The starting design is a 65-residue minibinder whose two helices lie against a largely loop-built surface of its target, 4-hydroxy-4-methyl-2-oxoglutarate aldolase from Bacillales.

Target sequence: MKTADLCDKYADQLKLCKLPLSSYGGKKEFHGFIRTVEVFEDNSMVKESLQTIEPGTVLVVDGAGSRNCALLGDLLAGIAADRKISGIIINGCVRDSSELAAIPVGVKAIGTCPFKSKKRGEGTKHIPLSFGEVDWIPGQYVYADNDGILIAERPVHT

Starting binder sequence: SFVSEEELRSRLAYIEAELREVLEKYDRARKSKGKGKGKKQSRTERQIRSLARQIAFILEMLAEQ

A model of the two together, with the target as the first chain:
């Protein structure tokens, strides 16, 4: 299910994320219902979300674009893969990029940073996010591949 | 359909459980703080609205089955 083909058929139902994000995970193409978390340099709620959201979903993390620390590394990506989470899209940084490439989950992020984040239990799950010139509405649908990231109100690939 | 009825009902059960948890936290915070209205209570209200919208959306999809 390529994003280019989706755009050819369903352009008026799709919004494009304009934030450049690089792929770090072992899956380059992924899709699922959106789950959300808003954090700032604290990945406690990223971990809690990855331990609780449903299989087949995509966790969207707004880390406010901070490049001061990583919100995800190989341990959390491993949890996501084990729980069959489709992917994680991060307005923020990751670490352990060599290990991430071998883990069968989608991971998109703005870059890498070797510093870990705080673990103070801060962050807010389940709210709409705004970055990349799109709104990430929990329960809507996201498609990602090497060409881009597309949001739809409902799944369009039928 | 791409999403089966069984999958939709499973997702509904998850979101309903999350909403119950957030509502319980909201009620405790309101009772312990009395009339207070802080950023934490506003964020919780945003969570409640978002979870309620998700339930409505899943129910719409189920009705289309």
């Amino acid at each position: 299910m390529k994003t280019a083909d989706l755009c050819d058929k369903y352009a008026d139902q799709l919004k494009l994320c304009k934030l450049p994000l690089s792929s770090y995970g072992g899956k380059k193409e992924f899709h699922g219902f959106i789950r959300t978390v808003e954090v700032f340099e604290d990945n406690s709620m990223v971990k809690e979300s990855l331990q609780t959201i449903e299989p087949g979903t995509v966790l969207v993390v707004d880390g406010a674009g901070s490049r001061n620390c990583a919100l995800l590394g190989d341990l959390l990506a491993g949890i996501a893969a084990d729980r069959k989470i489709s992917g994680i899209i991060i307005n923020g940084c990751v670490r352990d990029s060599s290990e991430l490439a071998a883990i069968p989950v989608g991971v998109k992020a703005i870059g890498t940073c070797p510093f870990k984040s705080k673990k103070r239990g801060e962050g807010t799950k389940h709210i709409p996010l705004s970055f990349g010139e799109v709104d990430w509405i929990p329960g809507q649908y996201v498609y990602a591949d090497n060409d881009g990231i597309l949001i739809a109100e409902r799944p369009v690939h039928t | 359909s791409f999403v089966s009825e069984e999958e939709l009902r499973s997702r509904l059960a998850y979101i309903e459980a999350e909403l119950r948890e957030v509502l319980e936290k909201y009620d405790r915070a309101r009772k312990s703080k009395g009339k207070g209205k802080g950023k934490k209570q506003s964020r919780t209200e945003r969570q409640i609205r978002s979870l309620a919208r998700q339930i409505a959306f899943i129910l719409e999809m189920l009705a289309e089955q």

The binder's first helix presents R11 and Y14 to the target's T52–P55 stretch, and E18 to target K125 and H126. Its second helix runs from the target's T124–I127 loop, past P138 and G139, to R154. At the binder's N-terminus, F2 rests near the end of the target chain and V3 meets target F33.

All structures and binding effects described here come from computation, and none has been measured. Each variant is built on the best design so far, called the incumbent, and judged against it. Every swap is in the binder.

## Variant 1: R11M

R11M is predicted to underperform the starting design by a wide margin. In the first helix, arginine lies against target F33, forms a salt bridge with E54 and hydrogen-bonds to the P55 backbone. Methionine can make neither polar interaction, and the variant has no reliable placement. Those bonds seem to outweigh any repulsion from nearby target R35.

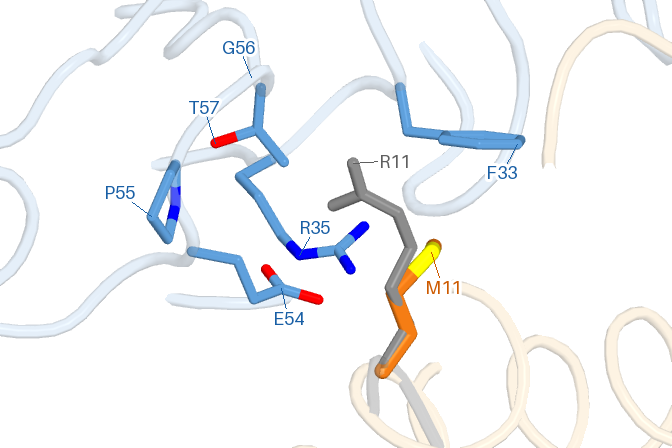
R11M laid onto the earlier pose, with the old side chain gray, the new one orange, and target residues including F33, R35, E54 and P55 blue. Only one of the repeated predictions is pictured each time, with dashes for its possible hydrogen bonds; some don't hold up in repeat predictions, and the text doesn't count them.

## Variant 2: Y14I

With Y14I, modelled binding worsens sharply. The first-helix tyrosine spreads across target T52, I53 and E54, whereas the isoleucine variant cannot be positioned with confidence. A shorter, branched side chain probably fails to cover the surface that the ring reaches.

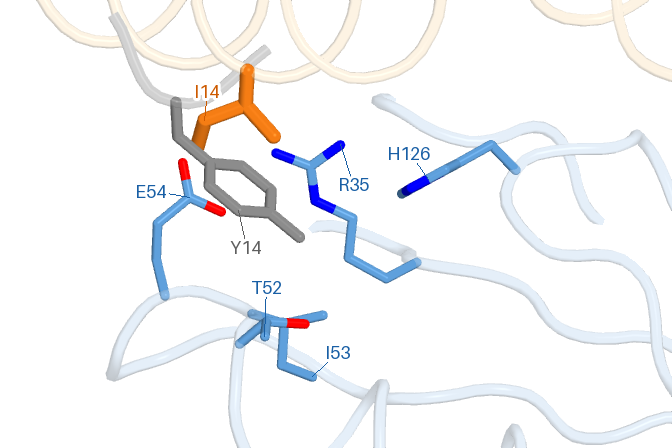
Y14I beside target R35, T52, I53, E54 and H126.

## Variant 3: L51Y

The L51Y mutant looks like a long step backward in predicted binding. Leucine in the second helix rests against target H126, and with tyrosine no dependable binding mode emerges. The larger ring may crowd the histidine.

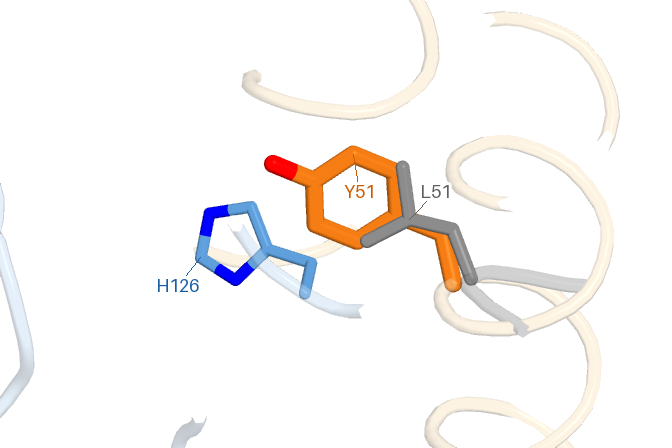
L51Y beside target H126.

## Variant 4: E18F

After E18F, the binder is expected to lose much of its affinity. This first-helix glutamate pairs with target K125 and both touches and hydrogen-bonds to H126. Phenylalanine leaves the complex ill-defined, suggesting that hydrophobic bulk cannot replace a charged hydrogen-bond acceptor here.

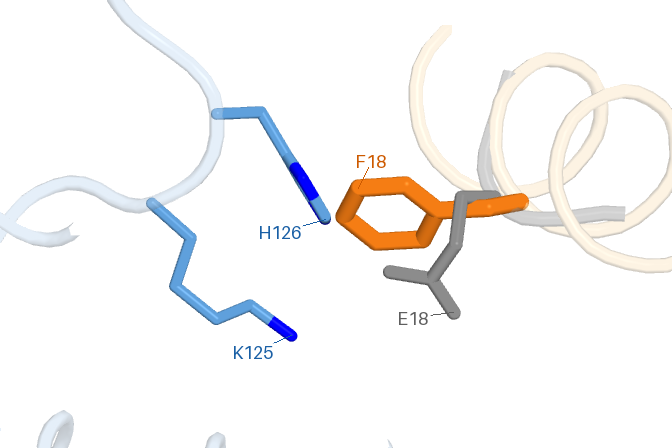
E18F laid onto the earlier pose, with target K125 and H126.

## Variant 5: Q47Y

Q47Y stands far below the incumbent in computed binding. From the second helix, glutamine contacts target T124 and I127 and hydrogen-bonds to the K125 backbone. The variant finds no convincing fit, plausibly because a rigid ring cannot put its hydroxyl where the amide sits.

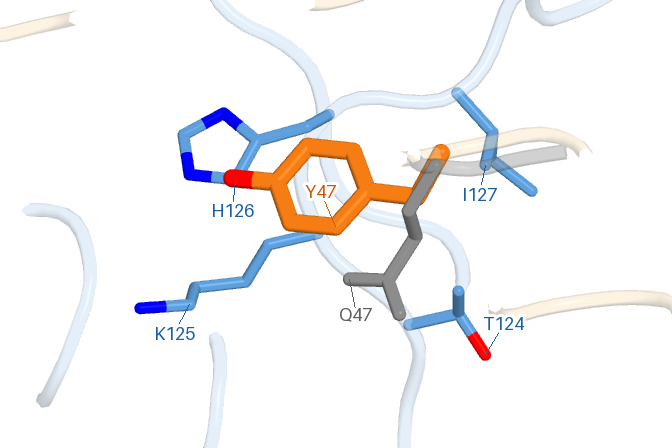
Q47Y laid onto the earlier pose, with target T124, K125, H126 and I127.

## Variant 6: F2P, E5A and F57L

For F2P, E5A and F57L together, the predicted verdict is much worse binding. Binder F2 lies against target H31, Y141, H157 and T158, binder F57 meets target G139 and R154, and binder E5 has no lasting partner. With both rings gone the placement becomes uncertain, though no one swap can be blamed.

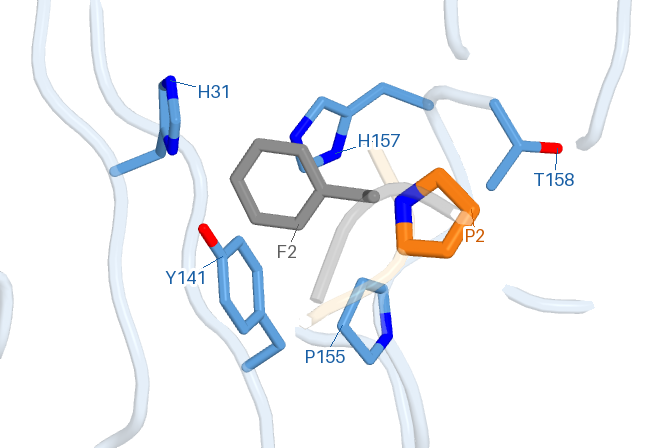
F2P laid onto the earlier pose, with target H31, Y141, P155, H157 and T158.

## Variant 7: F2I

The F2I mutant looks like an improvement in predicted binding and becomes the incumbent. In the N-terminal loop, isoleucine keeps contact with target H157 but trades H31, Y141 and T158 for P155 and V156. A compact aliphatic group may sit more comfortably against these nonpolar residues. Position 2 evidently does not require a ring.

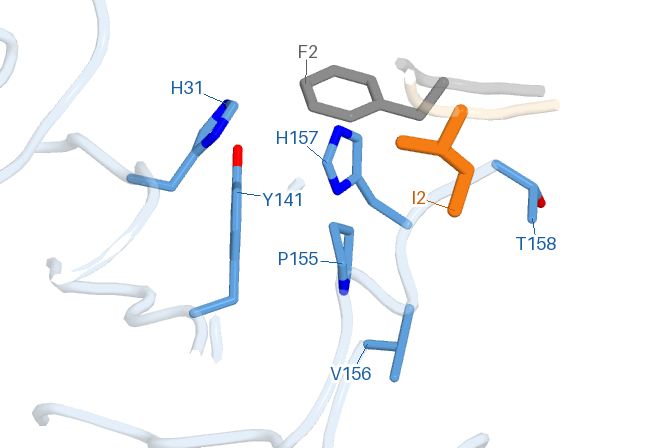
F2I among target H31, Y141, P155, V156, H157 and T158.

## Variant 8: E7Q

After E7Q, the binder is expected to gain affinity, and the swap joins F2I in the incumbent. The first-helix glutamate only grazes target F33, and glutamine grazes F33 and G56. Elsewhere, binder V3 replaces I2 against target P155, binder Y14 exchanges target T52 for P55, and binder E18 gains a salt bridge with target R35. Binder R11 also no longer sits close to that like-charged arginine. The benefit may therefore come from a resettling of the interface.

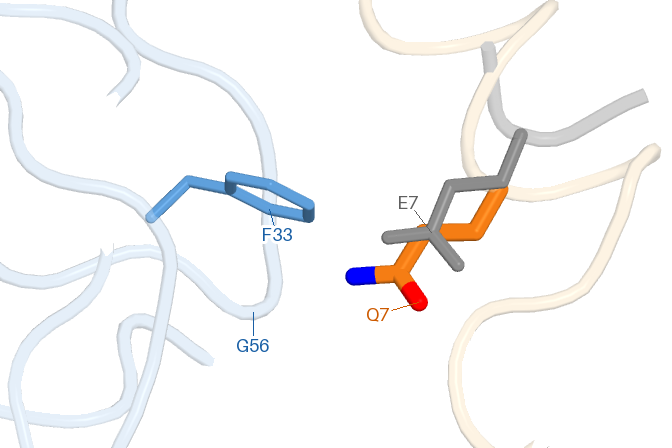
E7Q beside target F33 and G56.

## Variant 9: R30M

R30M is predicted to underperform the incumbent severely. Neither side chain at this first-helix position holds a target contact, so direct interactions do not explain the result. Binder E18 switches from target R35 to K125, binder R11 again approaches target R35, and binder Y14 returns from target P55 to T52. This partial reversal of the E7Q rearrangement hints at an indirect effect.

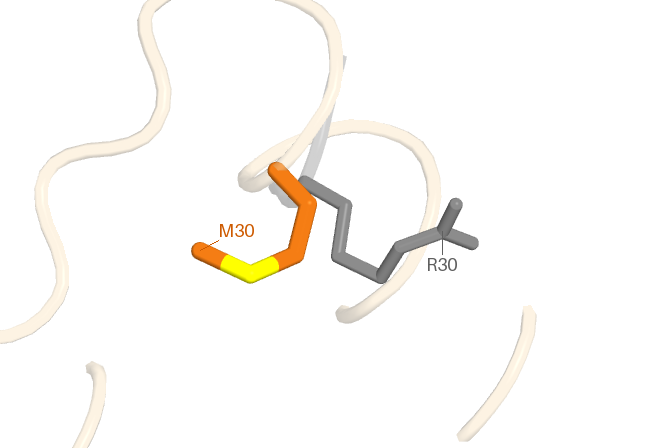
R30M, with no target residue near enough to draw.

## Variant 10: I15L, G38T and R46M

With I15L, G38T and R46M, modelled binding worsens greatly. In the incumbent, I15 brushes target R35 and E54, binder G38 has no regular partner, and binder R46 leans on target I127. The variant cannot be placed reliably, and the three effects cannot be separated.

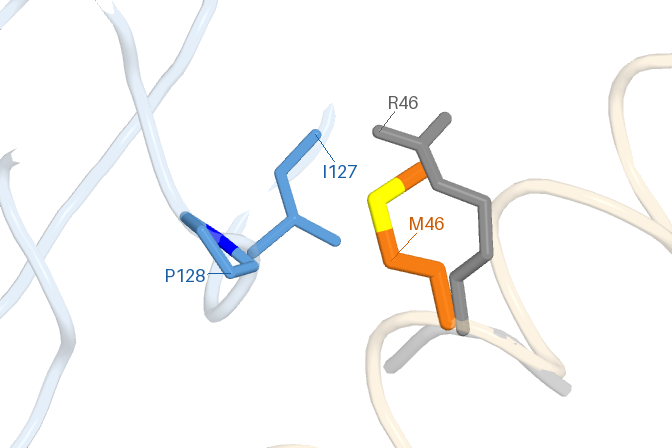
R46M laid onto the earlier pose, with target I127 and P128.

## Variant 11: S32E, Q41V and S42R

The mutant carrying S32E, Q41V and S42R looks like a step forward in computed binding, and all three swaps enter the incumbent. Position 32 lies in the binder's connecting loop, and 41 and 42 in its second helix. None engages the target consistently, before or after, although binder Q47 gains contact with target H126. The set might steady the start of that helix, but no single swap earns the credit.

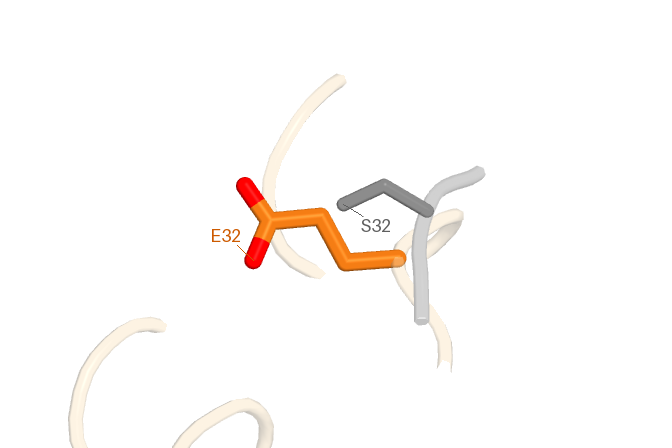
S32E, with no target residue near enough to draw.

## Variant 12: I15L, R53A and Q54M

After I15L, R53A and Q54M, a large loss in affinity is expected. Binder position 15 still skims target R35 but no longer E54, and the alanine gives up a faint contact with target I137. Methionine meets target P138 and G139 as glutamine does. Binder E18 also stops resting against target H126. These modest changes do not clearly account for so large a loss. I15L has now appeared in two unfavorable sets, but never alone.

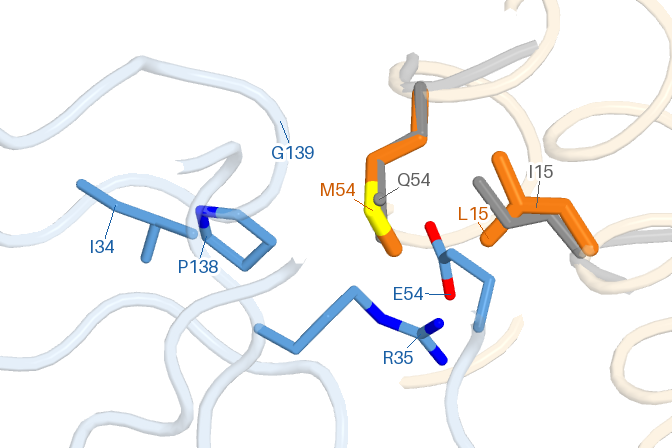
Q54M and I15L with target I34, R35, E54, P138 and G139.

## Variant 13: S10I, K39P and R46M

The set S10I, K39P and R46M roughly matches the incumbent in predicted binding and is not retained. The isoleucine just reaches target P55, the proline has no lasting target contact, and binder Y14 regains target T52. Methionine preserves arginine's contact with target I127, which suggests that this interaction depends on a long side chain more than on charge. R46M alone is thus an unlikely explanation for variant 10.

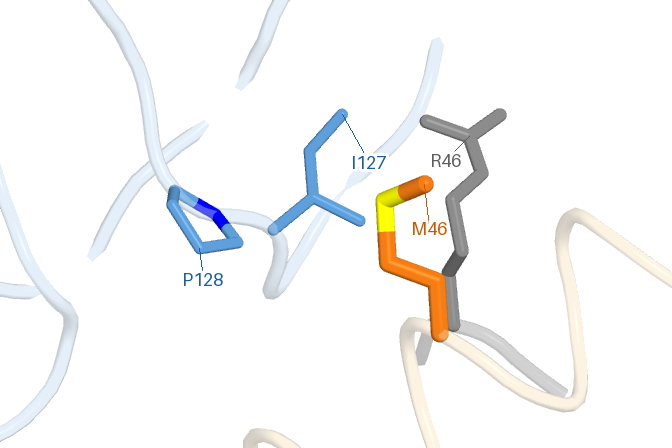
R46M beside target I127 and P128.

## Variant 14: L51Y

For L51Y, repeated on the present incumbent, the computed verdict is again much worse binding. Leucine still rests on target H126, and tyrosine again leaves the placement unresolved. The same result in two backgrounds strengthens the inference that there is little room here.

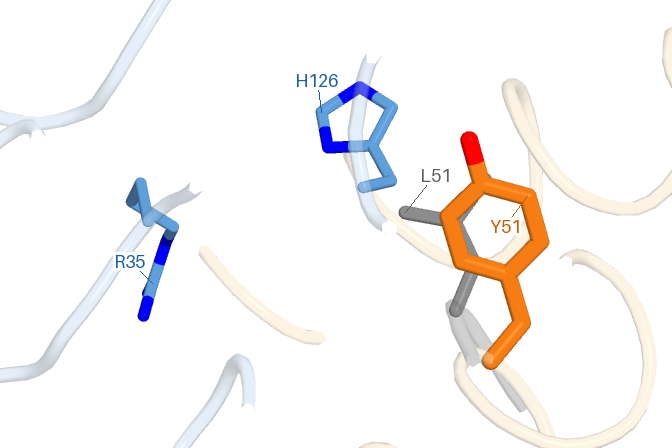
L51Y beside target R35 and H126.

## Variant 15: R11M, L23E and R46M

The mutant with R11M, L23E and R46M looks like a step backward in predicted affinity. Binder M11 retains contact with target F33 and E54 but lacks the salt bridge. Binder M46 keeps target I127, and position 23 has no stable target partner in either form. Elsewhere, binder V3 loses target P155, binder Y14 trades target P55 for T52 and H126, and binder E18 moves from target R35 to K125. Given variant 1, the missing bridge is a likely contributor, although L23E could also disturb the binder's fold.

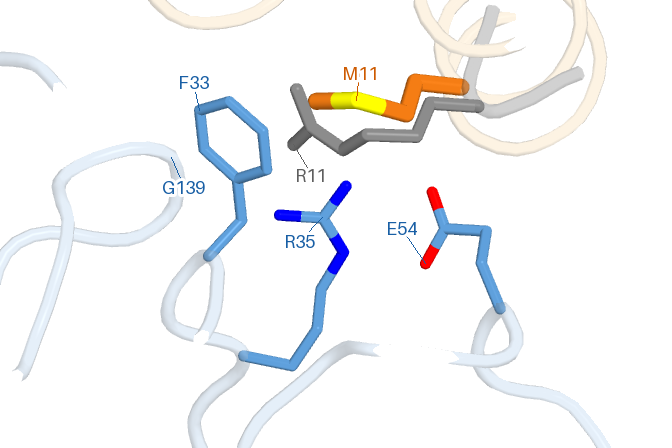
R11M beside target F33, R35, E54 and G139.

## Variant 16: F57N

After F57N, affinity is expected to fall steeply. In the incumbent, this second-helix phenylalanine only brushes target P138 and G139. Asparagine loses even that, while binder E18 gains a salt bridge with target K125. Such light contacts hardly explain the drop, so the ring may also shield the interface or support the helix.

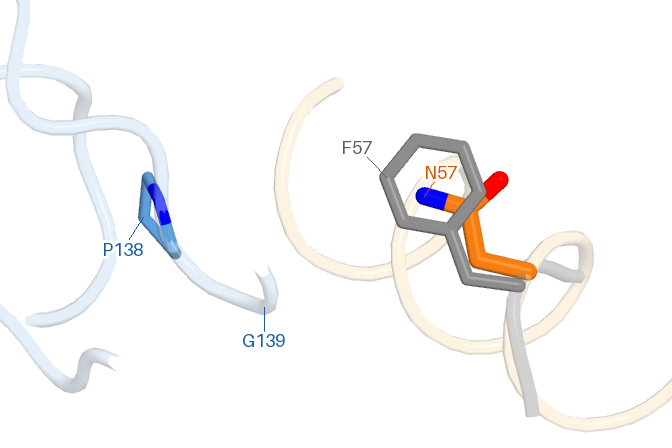
F57N beside target P138 and G139.

## The resulting design

The best design is variant 11, which carries F2I, E7Q, S32E, Q41V and S42R. It is predicted to bind far better than the starting design, and its interface is modelled with confidence.

Final binder sequence: SIVSEEQLRSRLAYIEAELREVLEKYDRARKEKGKGKGKKVRRTERQIRSLARQIAFILEMLAEQ

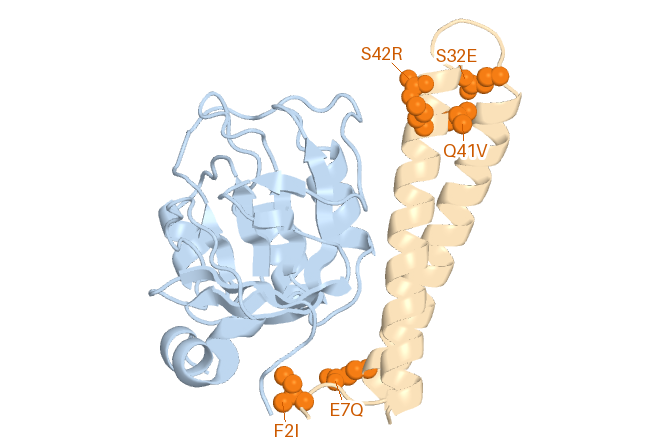
The final complex, with the target pale blue, the binder pale orange, and side chains that differ from the start as orange spheres.

## What the predictions favor

On the binder's first helix, the predictions favor complementary charges flanking an aromatic ring. Arginine at 11 pairs with target E54, tyrosine at 14 covers target I53–P55, and glutamate at 18 meets target R35 and H126.

On the second helix, they favor modestly sized side chains against the target's T124–I127 loop, with binder Q47 and S50 hydrogen-bonding to its backbone and binder L51 resting on target H126. Position 46 appears to accept either arginine or methionine. Further along, phenylalanine is strongly preferred to asparagine at 57. Binder M61 on target F33 and binder E64 paired with target R154 extend the interface, though they, like S50, remain untested.

Near the N-terminus, isoleucine is favored over phenylalanine at 2, and glutamine over glutamate at 7. Positions away from the interface also matter, since the predictions prefer arginine to methionine at 30 and favor E32, V41 and R42 as a group. At the interface itself, they argue against removing the charge at 11, giving up the rings at 14 or 57, and introducing bulky aromatics at 18, 47 or 51.